# Substitutions in a minibinder modelled against FabZ

The target was FabZ, the 3-hydroxyacyl-[acyl-carrier-protein] dehydratase of bacterial fatty acid synthesis.

Target sequence: MSESEVNIDNNPMQPGYDIKSIMERIPHRYPFLLVDRVIEWRLNDKLIAIKNVSMNEPFFEGHFPRNPVMPGVLIMEALAQASALLWVQESNPDALFYFAGMENVRFKRPVVPGDQLILETKLKRVIRGFAKFEVKAMVGTEVAAEAELMCAYRT

Starting design, a 68-residue minibinder: GSEIAREIERLVEKIIRQLREKYGPDSAEPEEFLRFLARIARRNPKWKRVILRILRIAEEHPELLFAQ

This is the structural model for those sequences.
Amino acid sequence: MSESEVNIDNNPMQPGYDIKSIMERIPHRYPFLLVDRVIEWRLNDKLIAIKNVSMNEPFFEGHFPRNPVMPGVLIMEALAQASALLWVQESNPDALFYFAGMENVRFKRPVVPGDQLILETKLKRVIRGFAKFEVKAMVGTEVAAEAELMCAYRT
Amino acid sequence: GSEIAREIERLVEKIIRQLREKYGPDSAEPEEFLRFLARIARRNPKWKRVILRILRIAEEHPELLFAQ
């Protein structure tokens, strides 16, 4: 397999998994689109995505000027965006996806420039426009954050 | 519109007051991040709704504004 081909074997970009496909499915845009690529998707079950964290992230201007650490609120927002990708099956620009609640939130290490976040979300329950997700953000083999998210989706 | 912009400013000031009351001098870094969000909202009006959503999360969970 040539490395010049689209969807090269070293983490291939499949149709529906790339940034253009993500932008078609959720309304978030720079600087608050926090998912770069989907790498695993099992319908109605789980999704794994990535967010590359670089020194050029705009939120590092304010968090913090001498100590760049990704804000926990934005780590949770990234996990919610991954959960929206798992739950929302078709593009709808008028759709609204909200945090409705969080439980059992734990942060286990800071996320800093140079980290690649692996954003894992598993759909646990769906109740009339609400869904509960188990979520985890990892750097390599280390858990950086985990939580249970309750999200609402409205069209 | 202008109502969302006013809500952002009110919420930022409310959260800053709450952080100062609860955390004292340790609130300085989270305050800088909140001011950064307000600055983005002023410069790029199309982000007002996203920023308001982030601020609502931070209001309910202020610990998320800290480094861990």

The site on the target comprised loops around F32 and H63, helical segments including P58, F59 and G72 to L74, and a strand carrying Y98 to M102. The binder faced it with helices 2 and 3, their connecting loop and a C-terminal tail. All structures and binding outcomes here were computed, not measured.

Each mutant was made from the best design so far, called the working design, and compared with it. Substitutions always refer to the binder.

## A67E

Tail residue A67 rested against target V69. Introduced into the working design, A67E was predicted to impair binding. The glutamate kept that contact and added a hydrogen bond to target N67, which may not have repaid the cost of partly desolvating a charge.

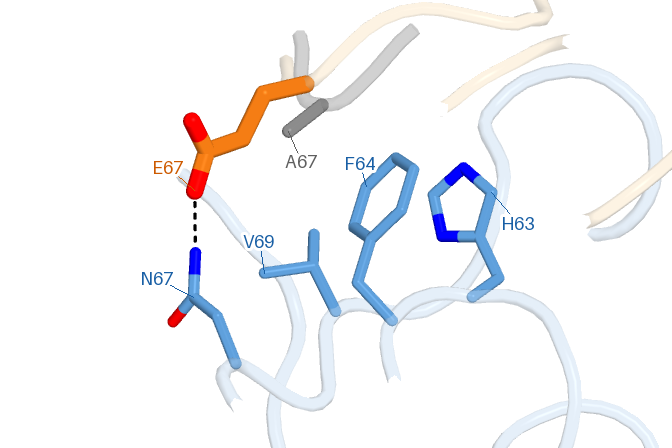
A67E beside target F64, N67 and V69, with the old side chain gray, the new one orange and target residues blue. The close-ups each come from a single predicted structure, whose polar contacts are dashed; the text follows the consensus of the predictions, so the two can differ.

## I40Y/F66H

I40 in helix 2 lay against target F32, while F66 in the tail only grazed target H63. The pair amounted to a downgrade in modelled binding. Y40 reached target P31 as well as F32, and H66 remained peripheral. These contacts did not explain the loss.

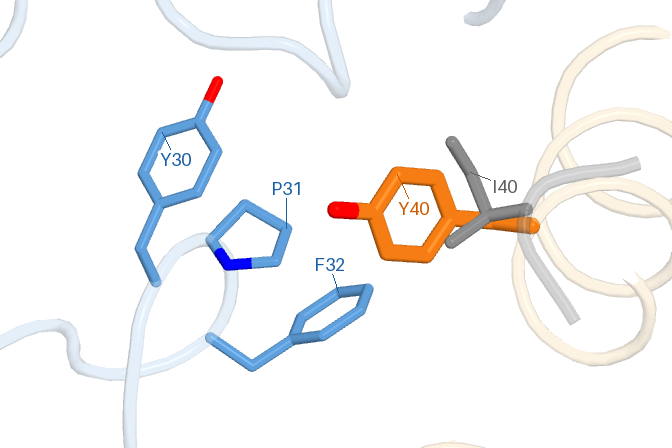
I40Y with target Y30, P31 and F32.

## F33L/I57L

F33 in helix 2 sat among target G62, H63, P71 and L74, and I57 in helix 3 met target V73 and F99. F33L/I57L likely made a looser binder. No reliable binding arrangement emerged, so neither leucine's contacts could be assessed.

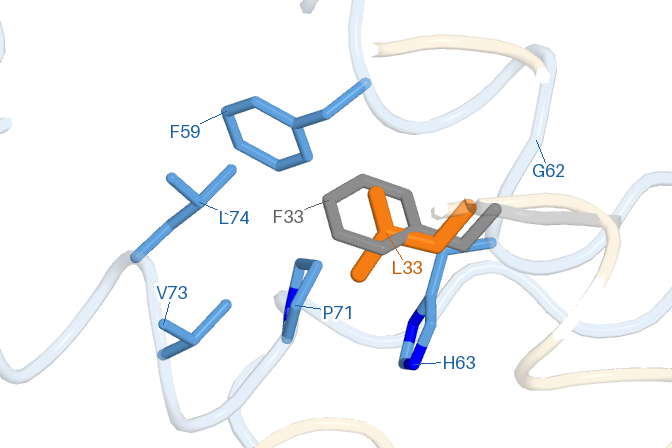
F33L with target G62, H63, P71 and L74.

## E29K/F33M

E29 in helix 2 leaned on target F64, near the patch occupied by F33. Against the working design, this mutant was predicted to be a poorer binder. K29 scarcely reached F64, and M33 retained only target P71. A flexible methionine may have covered the patch less well than a ring, though the charge reversal could also have contributed.

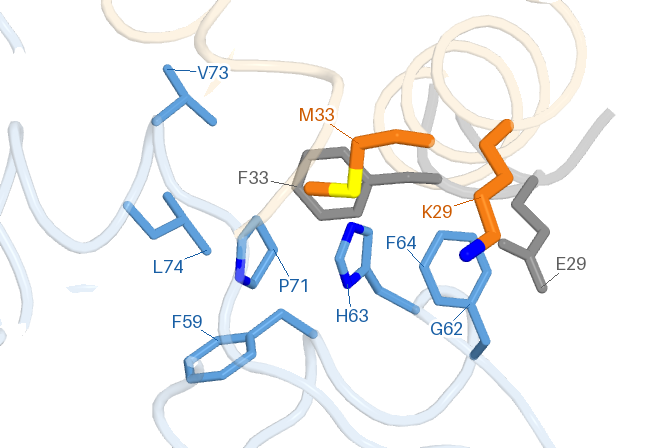
E29K/F33M with target G62, H63, F64, P71 and L74.

## A67M

A67, next to target V69, was replaced with methionine. The computed result pointed to a loss in affinity. M67 touched the same valine and found no new partner. Together with A67E, this suggested that a longer side chain offered little here, whether charged or nonpolar.

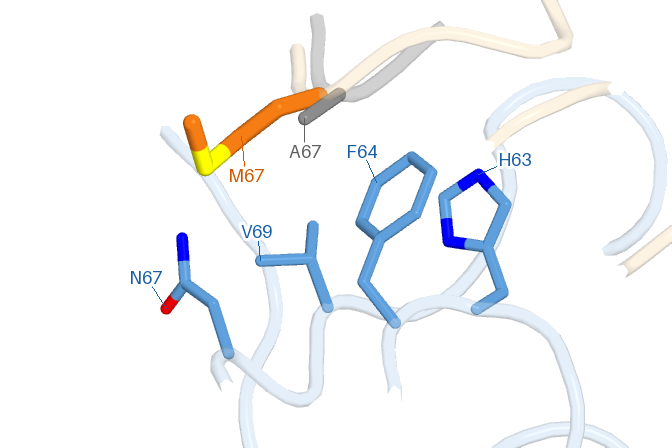
A67M with target F64, N67 and V69.

## R53M

R53 in helix 3 made marginal contact with target H28, F97 and Y98. Swapping in methionine weakened predicted binding. M53 settled against Y98, and binder A67 gained contact with target F64, so the added packing left the decline unexplained.

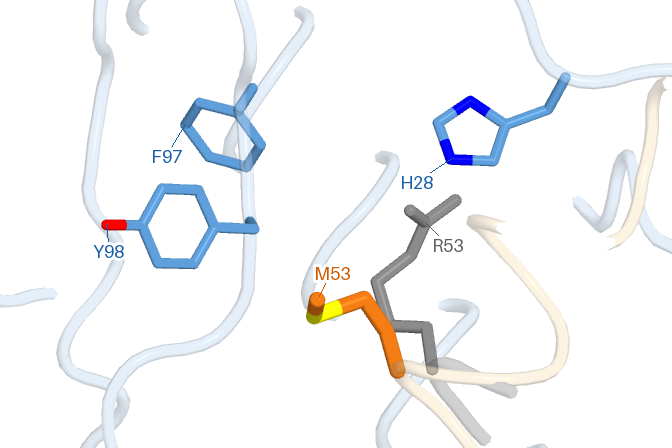
R53M with target H28, F97 and Y98.

## F66W

F66 lay at the interface edge, brushing target H63. F66W was a step down in modelled binding. The larger ring only skimmed target H63 and V69, while binder I57 lost target V73. The extra bulk may have disturbed neighboring packing without making a useful contact.

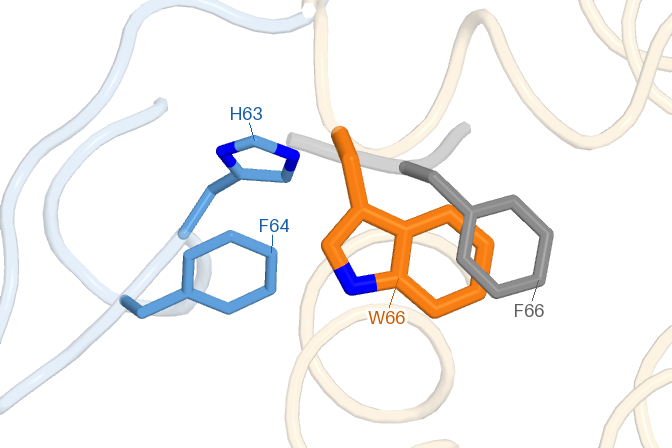
F66W with target H63 and F64.

## E29Y/F33Q

E29 contacted target F64, and F33 covered target G62, H63, P71 and L74. E29Y/F33Q was expected to loosen binding. The binder shifted, with Y29 spreading over target H63, F64 and V69, and Q33 keeping only H63 and P71. Binder L37, W47 and I54 lost target F32, Y30 and L74, respectively, suggesting that the local gain came at a wider cost.

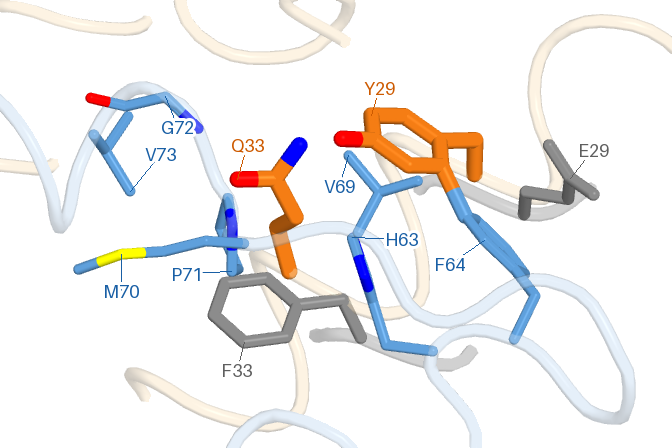
E29Y/F33Q with target H63, F64, V69 and P71.

## F36W/V50L

F36 in helix 2 lay across target P58, F59, E61 and G62, and V50 in helix 3 touched target F32. The mutant was predicted to be a better binder and became the working design. W36 preserved the packing and hydrogen-bonded to E61, although binder R39 lost its salt bridge to that residue. L50 stayed on F32. Tryptophan plausibly suited this surface by combining a broad ring with an NH donor, but its effect was not separated from that of the leucine.

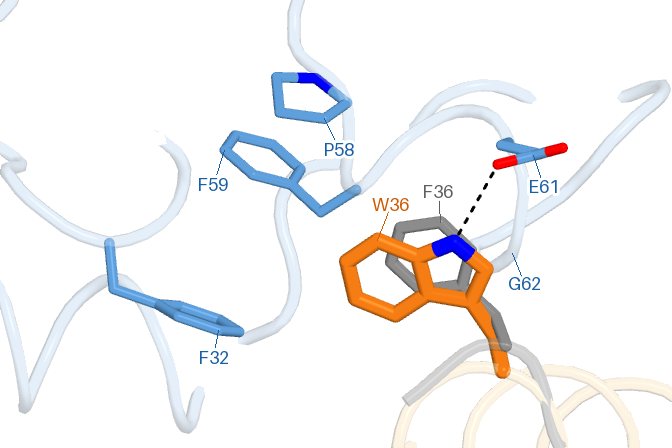
F36W with target P58, F59, E61 and G62.

## I51H/I54V

In helix 3, I51 contacted target F32 and I54 contacted target V73. The prediction indicated a large loss in affinity. The binder had no dependable placement on the target. Adding polarity at one position while shortening the other may have undermined the helix's nonpolar face.

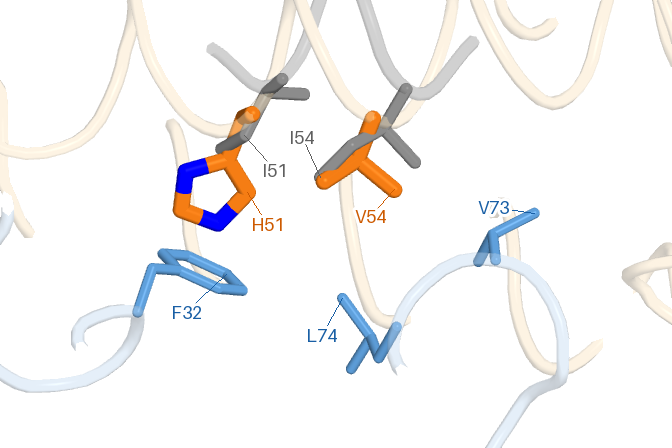
I51H/I54V with target F32, V73 and L74.

## F33L/Q68Y

F33 now engaged target G62, H63, P71 and V73, while terminal Q68 hovered near target V69, F107, R109 and P110. Placed in the working design, F33L/Q68Y impaired computed binding. Y68 packed against F107, but L33 kept only H63 and P71. Added contact at the terminus apparently did not offset the reduced coverage at position 33.

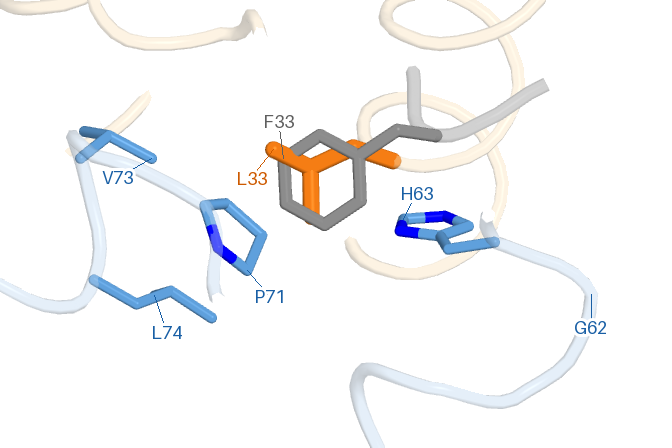
F33L with target G62, H63, P71 and V73.

## E29P/N44Y

E29 touched target F64, whereas N44, in the connecting loop, had no stable target partner. The pair was an upgrade in predicted binding and was carried forward. P29 kept F64, and Y44 lay against target Y30 and P31, taking over packing that binder W47 gave up. W36 also gained a hydrogen bond to the backbone of target P58. Aromatic rings pack well on proline and tyrosine, which may have favored Y44, though P29 could have helped by stiffening the start of helix 2.

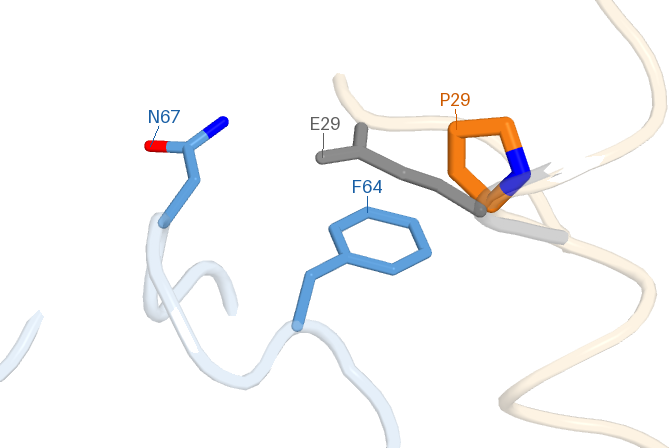
E29P with target F64 and N67.

## F33Y/Y44M

F33 contacted target G62, H63, P71, V73 and L74, with a backbone hydrogen bond to G62, and Y44 covered target Y30 and P31. F33Y/Y44M likely produced a much looser binder. Y33 retained only H63 and P71, and M44 hardly reached P31. The added hydroxyl may have fitted poorly in a largely nonpolar patch, while the loop lost its ring.

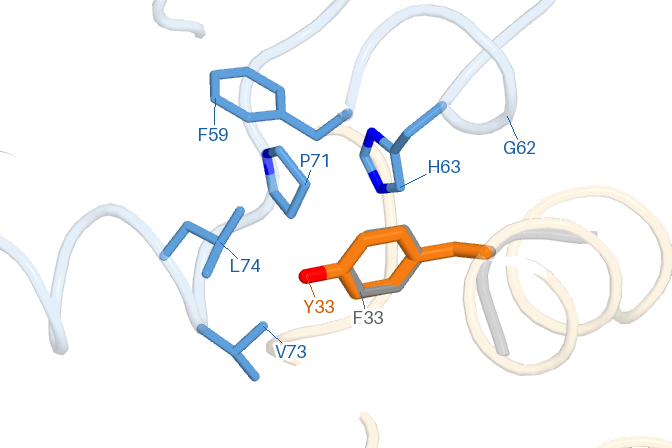
F33Y with target G62, H63, P71, V73 and L74.

## Y44V

Y44, resting on target Y30 and P31, was changed alone. Y44V was predicted to leave a far poorer binder. Valine made no persistent target contact, and helix 2 rearranged its contacts, with W36 losing its hydrogen bonds to target P58 and E61. The tyrosine therefore appeared to help position the binder beyond its own loop.

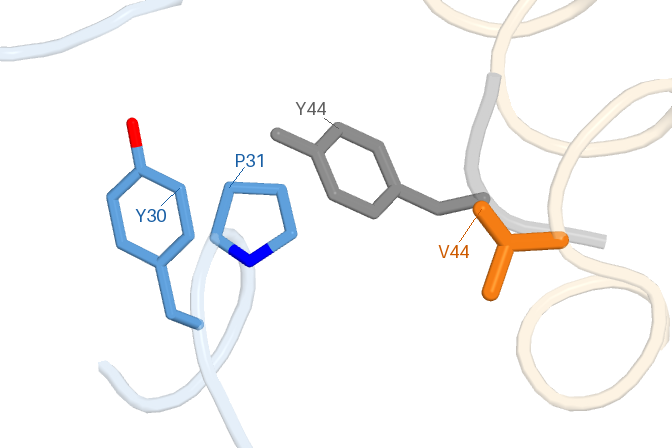
Y44V with target Y30 and P31.

## I54L

I54 packed against target F32 and V73. The model indicated a gain in affinity for I54L, which joined the working design. L54 kept V73 and met target E77 in place of F32, while binder I57 lost V73. Because the two residues are isomers, the benefit probably came from shape or from leucine's greater helix preference.

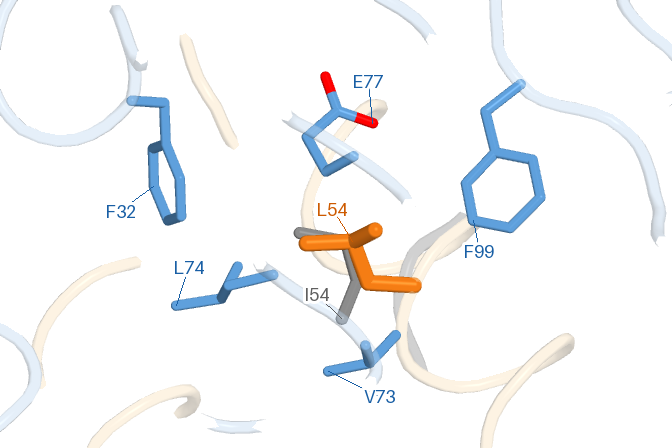
I54L with target F32, V73 and E77.

## L50K/L54M

L50 lay on target F32, and L54 on target V73 and E77. Exchanging both sharply reduced predicted binding. K50 left F32 to form a salt bridge with E77, while M54 touched target F32, V73, L74 and E77. Despite these additions, placing a charge in the nonpolar cluster may have been costly, although the methionine could not be excluded as a cause.

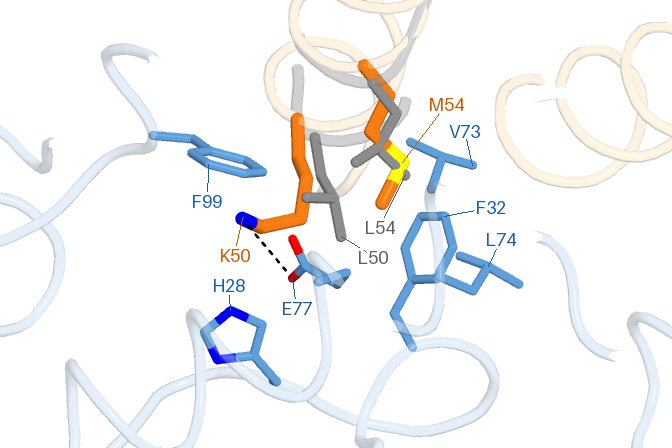
L50K/L54M with target F32, V73, L74 and E77.

## Y44E

The tyrosine covering target Y30 and P31 was replaced with glutamate. Y44E represented a downgrade in computed binding. E44 found no lasting partner, F33 lost its backbone hydrogen bond to target G62, and W36 lost its hydrogen bond to target E61. As with valine, removing the ring seemed to unsettle helix 2.

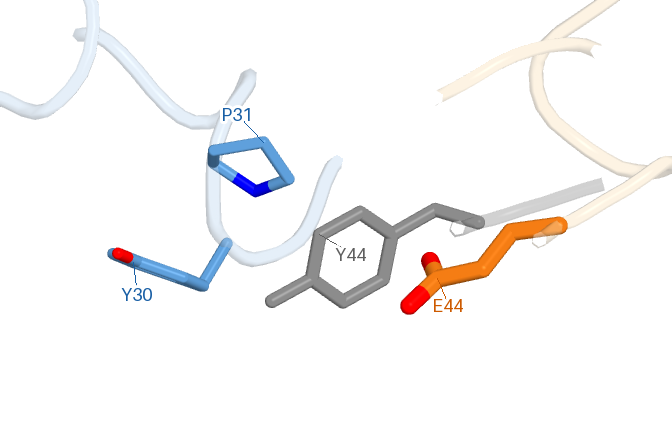
Y44E with target Y30 and P31.

## I40N/L65Y

I40 contacted target F32, and tail residue L65 formed a backbone hydrogen bond to target H63. I40N/L65Y was expected to bind much more loosely. N40 stayed beside F32, and Y65 kept the bond and added target V73. However, binder P29 lost target F64, and W47 lost its hydrogen bond to the backbone of target Y30. A polar amide may have suited F32 poorly, or the bulkier tail may have displaced other contacts.

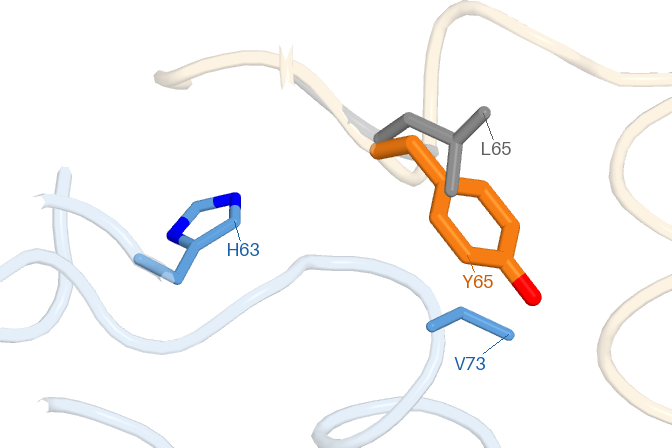
L65Y with target H63 and V73.

## Final design

The best design carried E29P/F36W/N44Y/V50L/I54L. It was predicted to bind far better than the start, with a confidently modelled interface.

Final sequence: GSEIAREIERLVEKIIRQLREKYGPDSAPPEEFLRWLARIARRYPKWKRLILRLLRIAEEHPELLFAQ

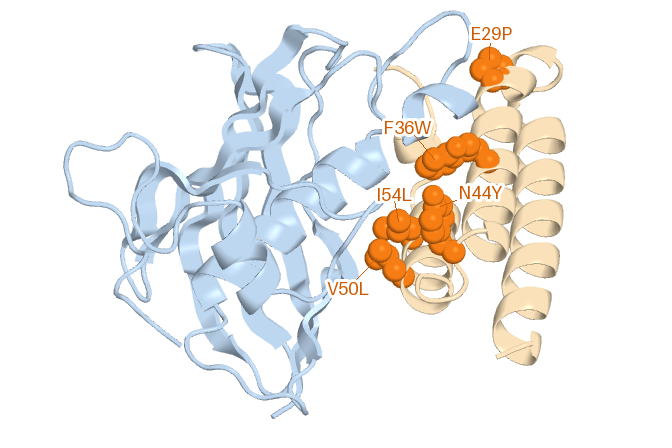
The final complex, with the target pale blue, the binder pale orange and side chains that differ from the start as orange spheres.

## What the predictions favored

The predictions favored aromatic residues at three binder positions: F33 over target G62, H63, P71, V73 and L74; W36 across target P58 to G62, with hydrogen bonding to P58 and E61; and Y44 on target Y30 and P31. The evidence was most direct for Y44, which was replaced on its own. Every replacement of F33 fared worse, but always alongside another substitution.

Around target F32, the favored surface was nonpolar, formed by binder I40, W47, L50 and I51, with leucine preferred to isoleucine at position 54 beside target V73. P29 rested on target F64, and the tail attached through backbone hydrogen bonds from L64 to target G72 and V73 and from L65 to target H63.

The predictions argued against removing the ring at 44, altering F33, enlarging positions 66 or 67, and replacing R53 with methionine. Paired mutants also cautioned against polar or charged residues at 40, 50 and 51. A new hydrogen bond or salt bridge did not by itself ensure better predicted binding.